Biochemist: The target is a protein-disulfide reductase from Paramecium: MKNFSQFLSETLQEGNEIKTKPDFSKYQFWGLYFSASWCPPCRQFTGMLTNFYDEIRKSKTFEIVLVTHDENERDFIKYYQKMPWLAIPWTEKMAISQLTRICRPQTIPHLCIFDQEGNYVTCGARDDIAMYGMKAWNHWEDIAEERKKYRQK

The starting minibinder is: QLTVAERVDNFYNYLLYQKEMAEEEPPEDREYYISRTIYILEKIIKELNSEEREEFFKLLFEKL

Backbone model:
Amino acid sequence: MKNFSQFLSETLQEGNEIKTKPDFSKYQFWGLYFSASWCPPCRQFTGMLTNFYDEIRKSKTFEIVLVTHDENERDFIKYYQKMPWLAIPWTEKMAISQLTRICRPQTIPHLCIFDQEGNYVTCGARDDIAMYGMKAWNHWEDIAEERKKYRQK
Amino acid sequence: QLTVAERVDNFYNYLLYQKEMAEEEPPEDREYYISRTIYILEKIIKELNSEEREEFFKLLFEKL
């Protein structure tokens, strides 16, 4: 998978506000979170991911972007209100479609991790958080280091 | 990277969370959380050798 940043919309939603997307190089890792309110496993994982997000950001530079798979704007807005991270705005359907095609989630919830250059790290982050808790971060660092060595060959 | 004790603590907290979430759902949806919990447990034990597995379950059962 190639760099994800070129497929993000120019603006992102933060809470109730639409803002220009941040400088992605200022975050060690980025998460793309594919989720929908109609999906009970998604609602469960959102709670777990929120705990991880709030705790890891005390010491690490981490940001998540919700890529909604909700079927209407009302459901998206209601679901996203429970989340502390960013989202692709509902109207940015091209960005949602392109990110979904690039990350190719077979099921939701689905969480993909990218490094500060926008390069792919893993799409197994849901399992990583369940298995390792906060140490999922160190697991992603190990993967990212190995991928960087491979890219430099 | 996690010690066996750390893996047990993390999995126990995960188990409690899965139980809480399952209790909030209709009975027909609860099987998902049980299956998910077993799946994660299986992935954890696959990373452990037989001595570590014995310690893992000993410590886990002490928490139950």

Structural biologist: Every structure and every verdict on binding here comes from prediction, not measurement.

Biochemist: The first step is Met21Ser, in the binder's first helix, where methionine rests against target Gln44. What happens?

Structural biologist: The mutation is computed to be favorable and gives us the working design. Serine keeps that contact and adds a hydrogen bond to Gln44, which may outweigh the one binder Tyr33 loses to the backbone of target Pro40.

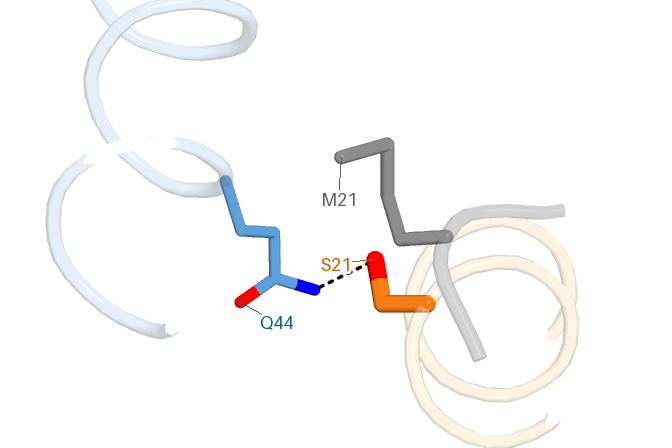
Met21Ser beside target Gln44, with the old side chain gray, the new one orange and the target blue. Only one of the repeated predictions is pictured each time, with dashes for its possible hydrogen bonds; only those that persist from model to model count as bonds in the text.

Biochemist: In the same helix, Tyr14 lies against target Met48 and Ala130. What about Tyr14Met?

Structural biologist: We expect a much weaker binder and drop it. Methionine touches only Ala130, and binder Ser21 loses its hydrogen bond. A flexible chain probably spans this hydrophobic patch less well than a ring.

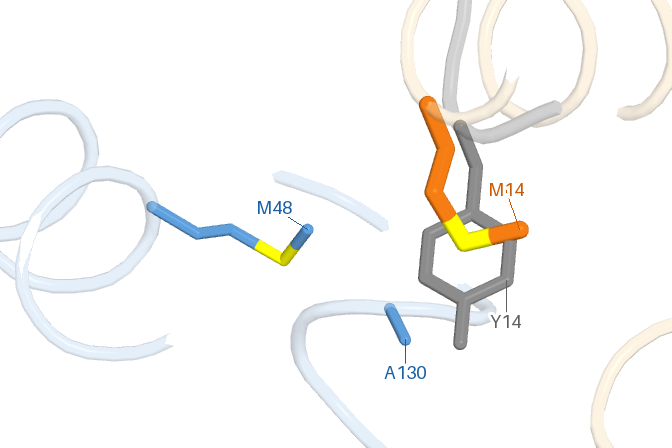
Tyr14Met with target Met48 and Ala130.

Biochemist: Arg36Tyr is in the second helix. Arginine forms a salt bridge with target Asp127 but sits against the like-charged target Arg126.

Structural biologist: That is computed to be unfavorable, so arginine stays. Tyrosine contacts Arg126 and hydrogen-bonds to Asp127, while binder Ser21 and Tyr32 lose hydrogen bonds and Tyr33 regains its own. Relieving the repulsion apparently doesn't repay the lost salt bridge here.

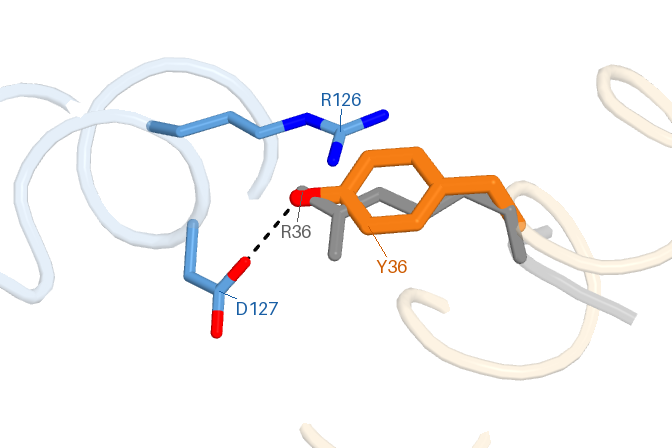
Arg36Tyr with target Arg126 and Asp127.

Biochemist: And Leu2Met/Tyr33Phe/Arg36Tyr? Besides that arginine, it replaces a loop leucine touching target Tyr132 and Lys135, and a tyrosine touching target Gln44.

Structural biologist: This is expected to be a stronger binder and becomes the working design. Met2 keeps Tyr132, Phe33 covers target Pro40, Pro41 and Gln44, and binder Glu6 pairs with Lys135. Tyr36 makes the same contacts as when tried alone, so one or both companions make the difference, perhaps through ring packing on the prolines.

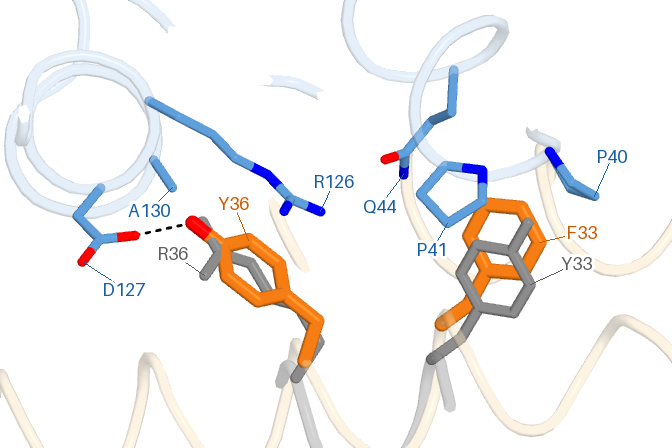
Arg36Tyr and Tyr33Phe with target Pro40, Pro41, Gln44, Arg126, Asp127 and Ala130.

Biochemist: Next is Ser21Thr/Phe33Glu/Tyr36Gln/Glu47Thr. On the target, Ser21 touches Gln44, Phe33 that glutamine and the prolines, Tyr36 Arg126 and Asp127, and Glu47 Tyr132.

Structural biologist: The set is computed to be strongly unfavorable and is discarded. No reliable bound arrangement emerges. Swapping aromatic rings for polar chains could be costly, but no single mutation can be blamed.

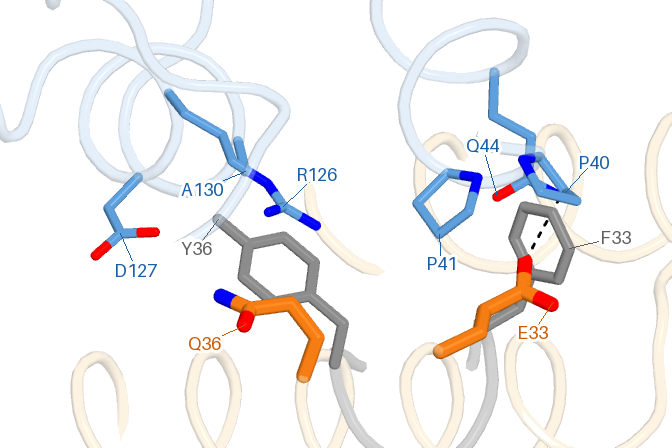
Tyr36Gln and Phe33Glu with target Pro40, Pro41, Gln44, Arg126, Asp127 and Ala130.

Biochemist: What does Asn10Ser do? This first-helix asparagine hydrogen-bonds to the target backbone at Ala130 and Met131.

Structural biologist: Weaker binding is expected, so we keep asparagine. Serine only grazes target Met131, Tyr132 and Gly133, and is probably too short to make those bonds.

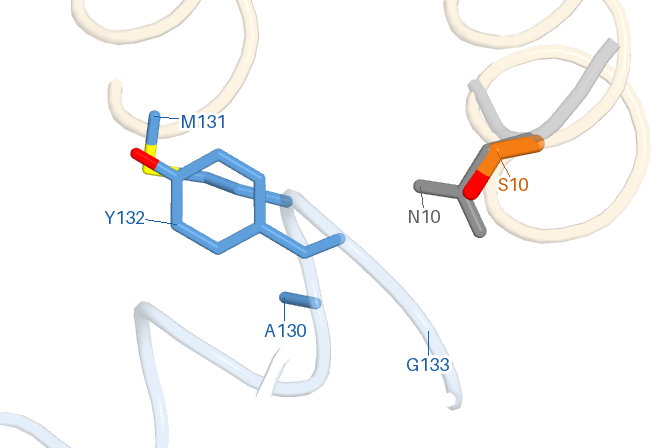
Asn10Ser with target Ala130, Met131, Tyr132 and Gly133.

Biochemist: Take Asn10Phe/Tyr17His/Ser21Thr/Glu47Ile. Alongside the Asn10, Ser21 and Glu47 contacts, it alters Tyr17, which lies on target Gln44 and Met48 and bonds to Gln44's backbone.

Structural biologist: The variant is expected to bind far more weakly and is set aside. Its placement is too uncertain to read contacts. Phenylalanine cannot reproduce Asn10's hydrogen bonds, though that is only one possible cause.

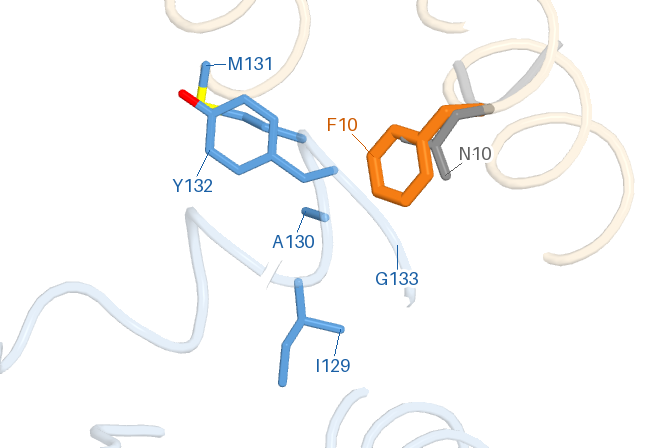
Asn10Phe, laid onto the earlier design's pose, with target Ile129, Ala130, Met131, Tyr132 and Gly133.

Biochemist: In the second helix, Lys43 pairs with target Asp127 and leans on target Met131. How does Lys43Arg fare?

Structural biologist: It is computed to be neutral, and lysine stays. Arginine makes the same contacts, as suits another long, positive chain.

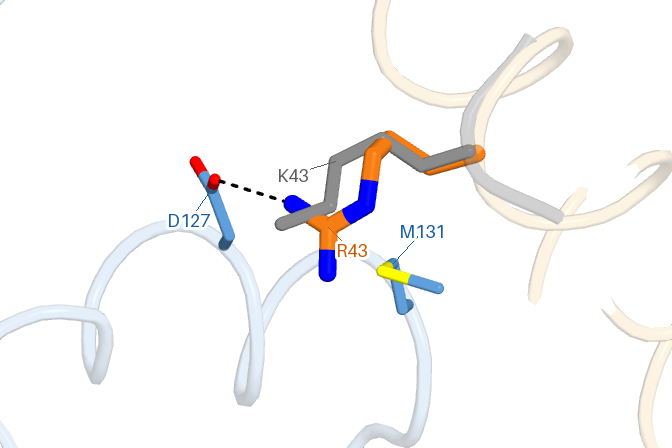
Lys43Arg with target Asp127 and Met131.

Biochemist: Now Tyr14Phe/Ser21Gln/Asp29Asn/Ser50Glu. Tyr14 touches target Met48 and Ala130, Ser21 target Gln44, and Asp29 target Pro40, while Ser50, in the third helix, has no lasting contact.

Structural biologist: Together they are computed to be favorable, and the working design takes them all. Each position keeps its partners, with Glu50 still free, while binder Tyr32 gains target Pro40 and Tyr36 gains Ala130. Packing may be snugger, but the credit can't be divided.

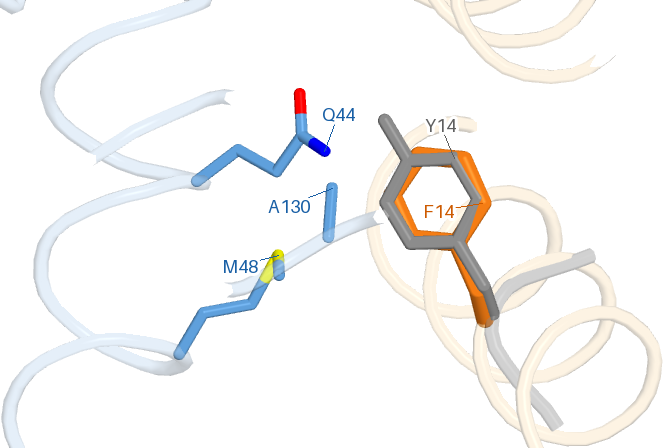
Tyr14Phe with target Gln44, Met48 and Ala130.

Biochemist: What of Glu25Gly/Asn29Glu/Tyr36Pro/Ile40Leu? Glu25, in a loop, pairs with target Arg43, and Asn29 touches target Pro40. Tyr36 and Ile40 share target Asp127 and Ala130, also reaching Arg126 and Met131 respectively.

Structural biologist: A far weaker binder is expected, so none is kept. No trustworthy complex is predicted. Proline may disrupt the second helix, although the other mutations could contribute.

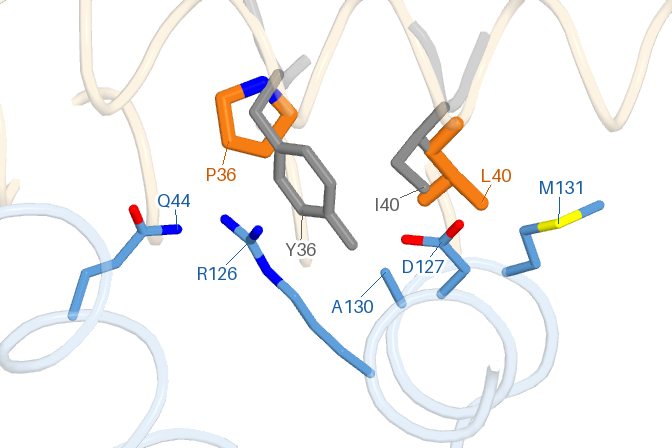
Ile40Leu and Tyr36Pro, laid onto the earlier design's pose, with target Gln44, Arg126, Asp127, Ala130 and Met131.

Biochemist: Consider Gln18Asn/Glu25Phe/Tyr32Phe/Glu47Phe. On the target, Gln18 hydrogen-bonds to Gln44, Glu25 pairs with Arg43, Tyr32 covers both prolines, and Glu47 hydrogen-bonds to Tyr132.

Structural biologist: This is computed to be very unfavorable, and we pass over it. Asn18 retains the bond but packs less, Phe25 lies on target Pro40 and Arg43, Phe32 keeps only Pro41, and Phe47 shifts to target Met131. The new nonpolar contacts seemingly can't replace the lost polar ones.

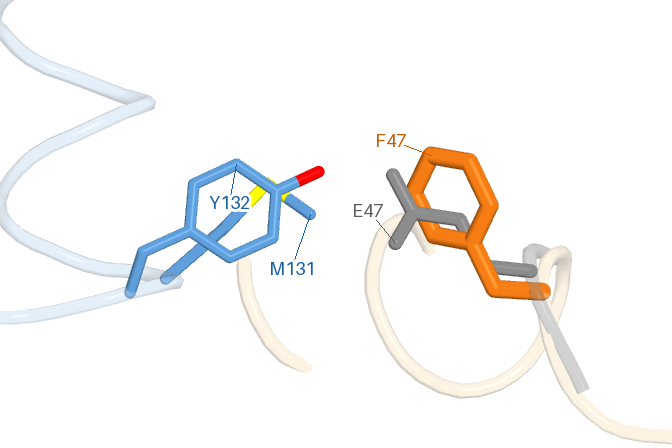
Glu47Phe with target Met131 and Tyr132.

Biochemist: Glu42Gly changes a second-helix residue with no stable target contact. Does it matter?

Structural biologist: Predicted binding is about unchanged, and glutamate stays. Glycine makes no steady contact either, which probably explains the tolerance, though binder Tyr36 slips off target Ala130.

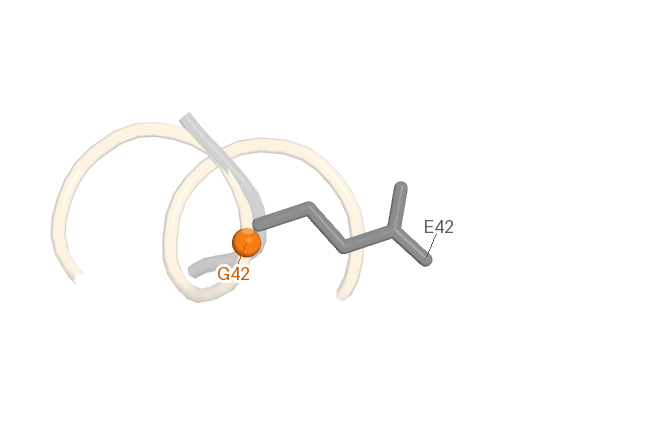
Glu42Gly, with no target residue near enough to draw.

Biochemist: Then Glu6Ala/Arg7Ala/Tyr17Trp/Tyr39His. Glu6 and Arg7 just brush target Lys135 and Tyr132. Tyr17 lies along target Gln44, Gly47 and Met48, bonding to their helix's backbone, and Tyr39 both touches and hydrogen-bonds to target Asp127.

Structural biologist: We expect much weaker binding and leave these out. The alanines make no steady contact, Trp17 loses the bond to Met48, and His39 keeps its bond without the packing. Binder Asn10 also loses its bond to target Ala130. These small losses may add up.

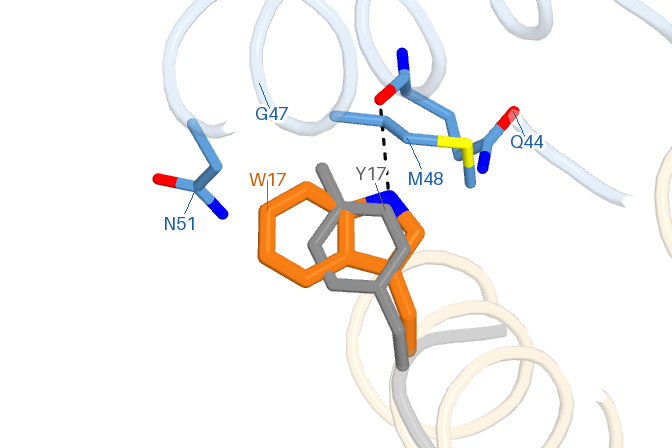
Tyr17Trp with target Gln44, Gly47, Met48 and Asn51.

Biochemist: What about Glu25Gly alone, at the salt bridge to target Arg43?

Structural biologist: On its own it is computed to be unfavorable, so glutamate remains. Glycine loses that contact, and binder Tyr32 and Phe33 leave target Pro40. The charge pair probably holds this end of the interface in place.

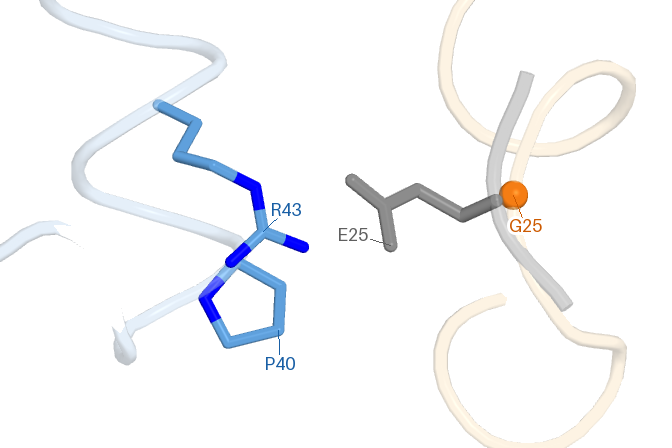
Glu25Gly with target Pro40 and Arg43.

Biochemist: Tyr36Glu replaces the ring that rests on target Arg126 and Ala130 and hydrogen-bonds to target Asp127.

Structural biologist: That is expected to be a weaker binder, and tyrosine stays. Glutamate gains a salt bridge to Arg126 but gives up the ring's packing and hydrogen bond. Nearby Asp127 may also repel it.

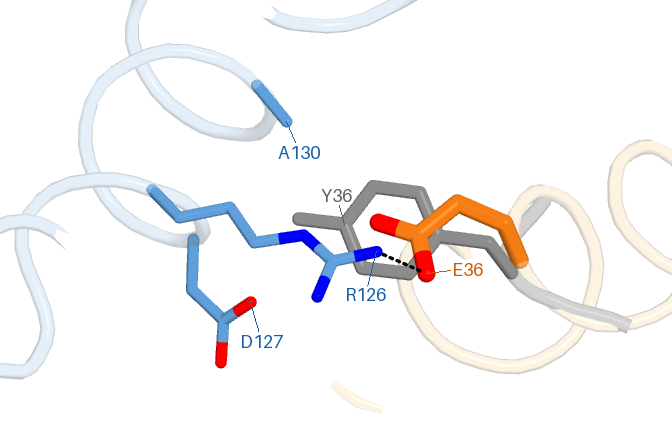
Tyr36Glu with target Arg126, Asp127 and Ala130.

Biochemist: And Lys43Leu, where lysine has its salt bridge to target Asp127 and its contact with target Met131?

Structural biologist: The computed effect is negligible, so we retain lysine. Leucine rests against both residues without a salt bridge, suggesting that packing can stand in for charge here.

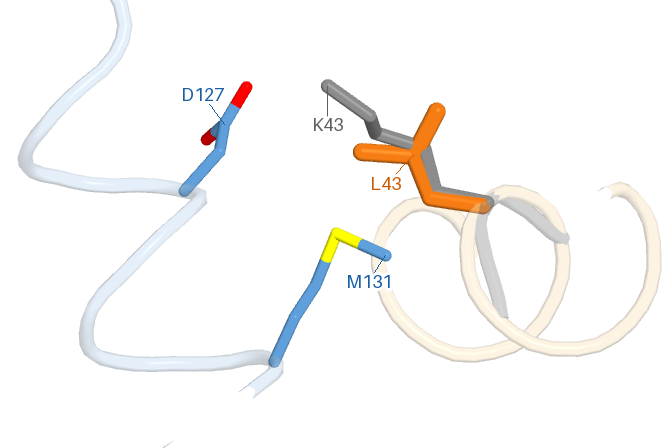
Lys43Leu with target Asp127 and Met131.

Biochemist: How about Tyr36Leu, again replacing the ring beside target Arg126, Asp127 and Ala130?

Structural biologist: It is computed to be unfavorable and isn't adopted. Leucine only skims target Gln44 and Arg126, probably lacking tyrosine's reach as well as its hydroxyl.

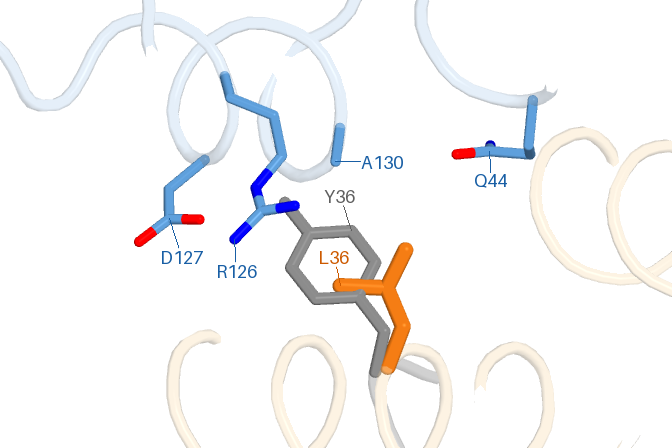
Tyr36Leu with target Gln44, Arg126, Asp127 and Ala130.

Biochemist: Ile44Val shortens a second-helix side chain that touches target Met131.

Structural biologist: We expect similar binding and keep isoleucine. Valine still reaches Met131, so the extra carbon seems dispensable.

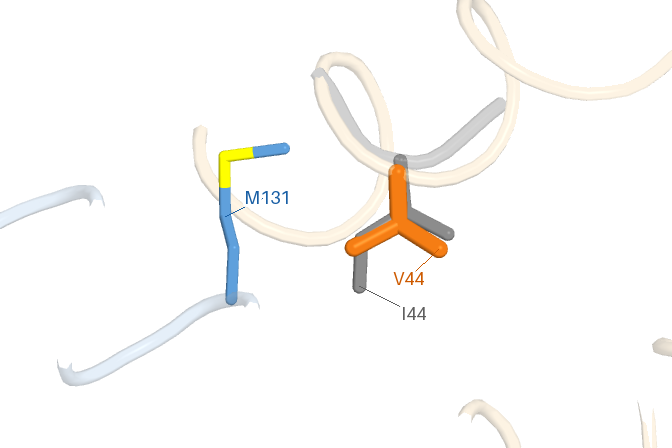
Ile44Val with target Met131.

Biochemist: What about Phe14Leu/Tyr17Leu/Glu25Asn/Glu47Lys? The rings cover target Met48 and its neighbors, while the glutamates engage target Arg43 and Tyr132.

Structural biologist: The combination is computed to be strongly unfavorable and is rejected. Leu14 hardly reaches Met48, Leu17 loses the backbone bonds, Asn25 reduces the salt bridge to a hydrogen bond, and Lys47 touches target Met131 and Tyr132 without one. Any of these could contribute.

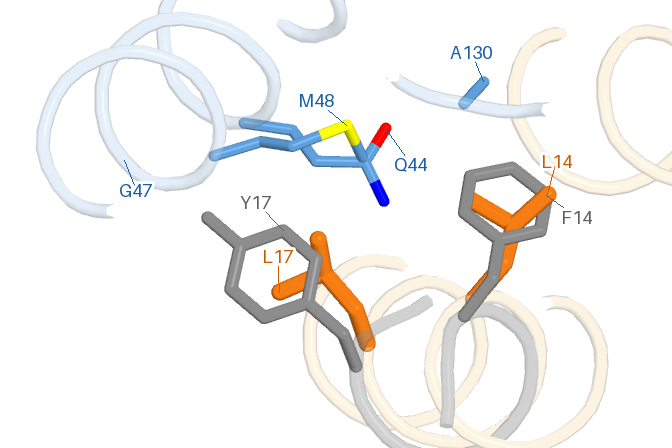
Tyr17Leu and Phe14Leu with target Gln44, Gly47, Met48 and Ala130.

Biochemist: Which design is best overall?

Structural biologist: The one carrying Leu2Met/Tyr14Phe/Met21Gln/Asp29Asn/Tyr33Phe/Arg36Tyr/Ser50Glu. Its interface is confidently modelled, and it is expected to be a much stronger binder than the start: QMTVAERVDNFYNFLLYQKEQAEEEPPENREYFISYTIYILEKIIKELNEEEREEFFKLLFEKL

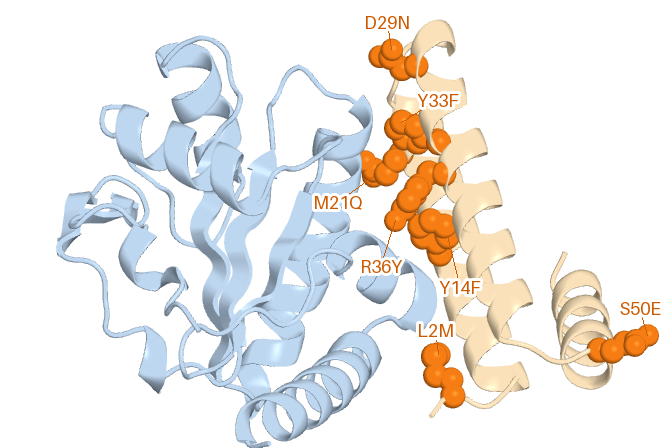
The final complex, with the target pale blue, the binder pale orange and side chains that differ from the start as orange spheres.

Biochemist: So what does this target want?

Structural biologist: The predictions favor an aromatic ring at binder position 14, over target Met48 and Ala130, Asn10 reaching the target backbone, and Glu25 paired with target Arg43. At binder position 36, tyrosine beats glutamate and leucine, although it displaces arginine only alongside Met2 and Phe33.

The best design also has binder Tyr17, Gln18 and Gln21 around target Gln44, Tyr32 and Phe33 at the target prolines, Tyr39 and Ile40 by target Asp127, and Glu47 bonded to target Tyr132. Those residues change only in groups, so their individual worth is less certain. Binder positions 42, 43 and 44 tolerate the substitutions tried. The predictions argue against swapping the interface rings for smaller or flexible chains, shortening Asn10, or removing Glu25's charge.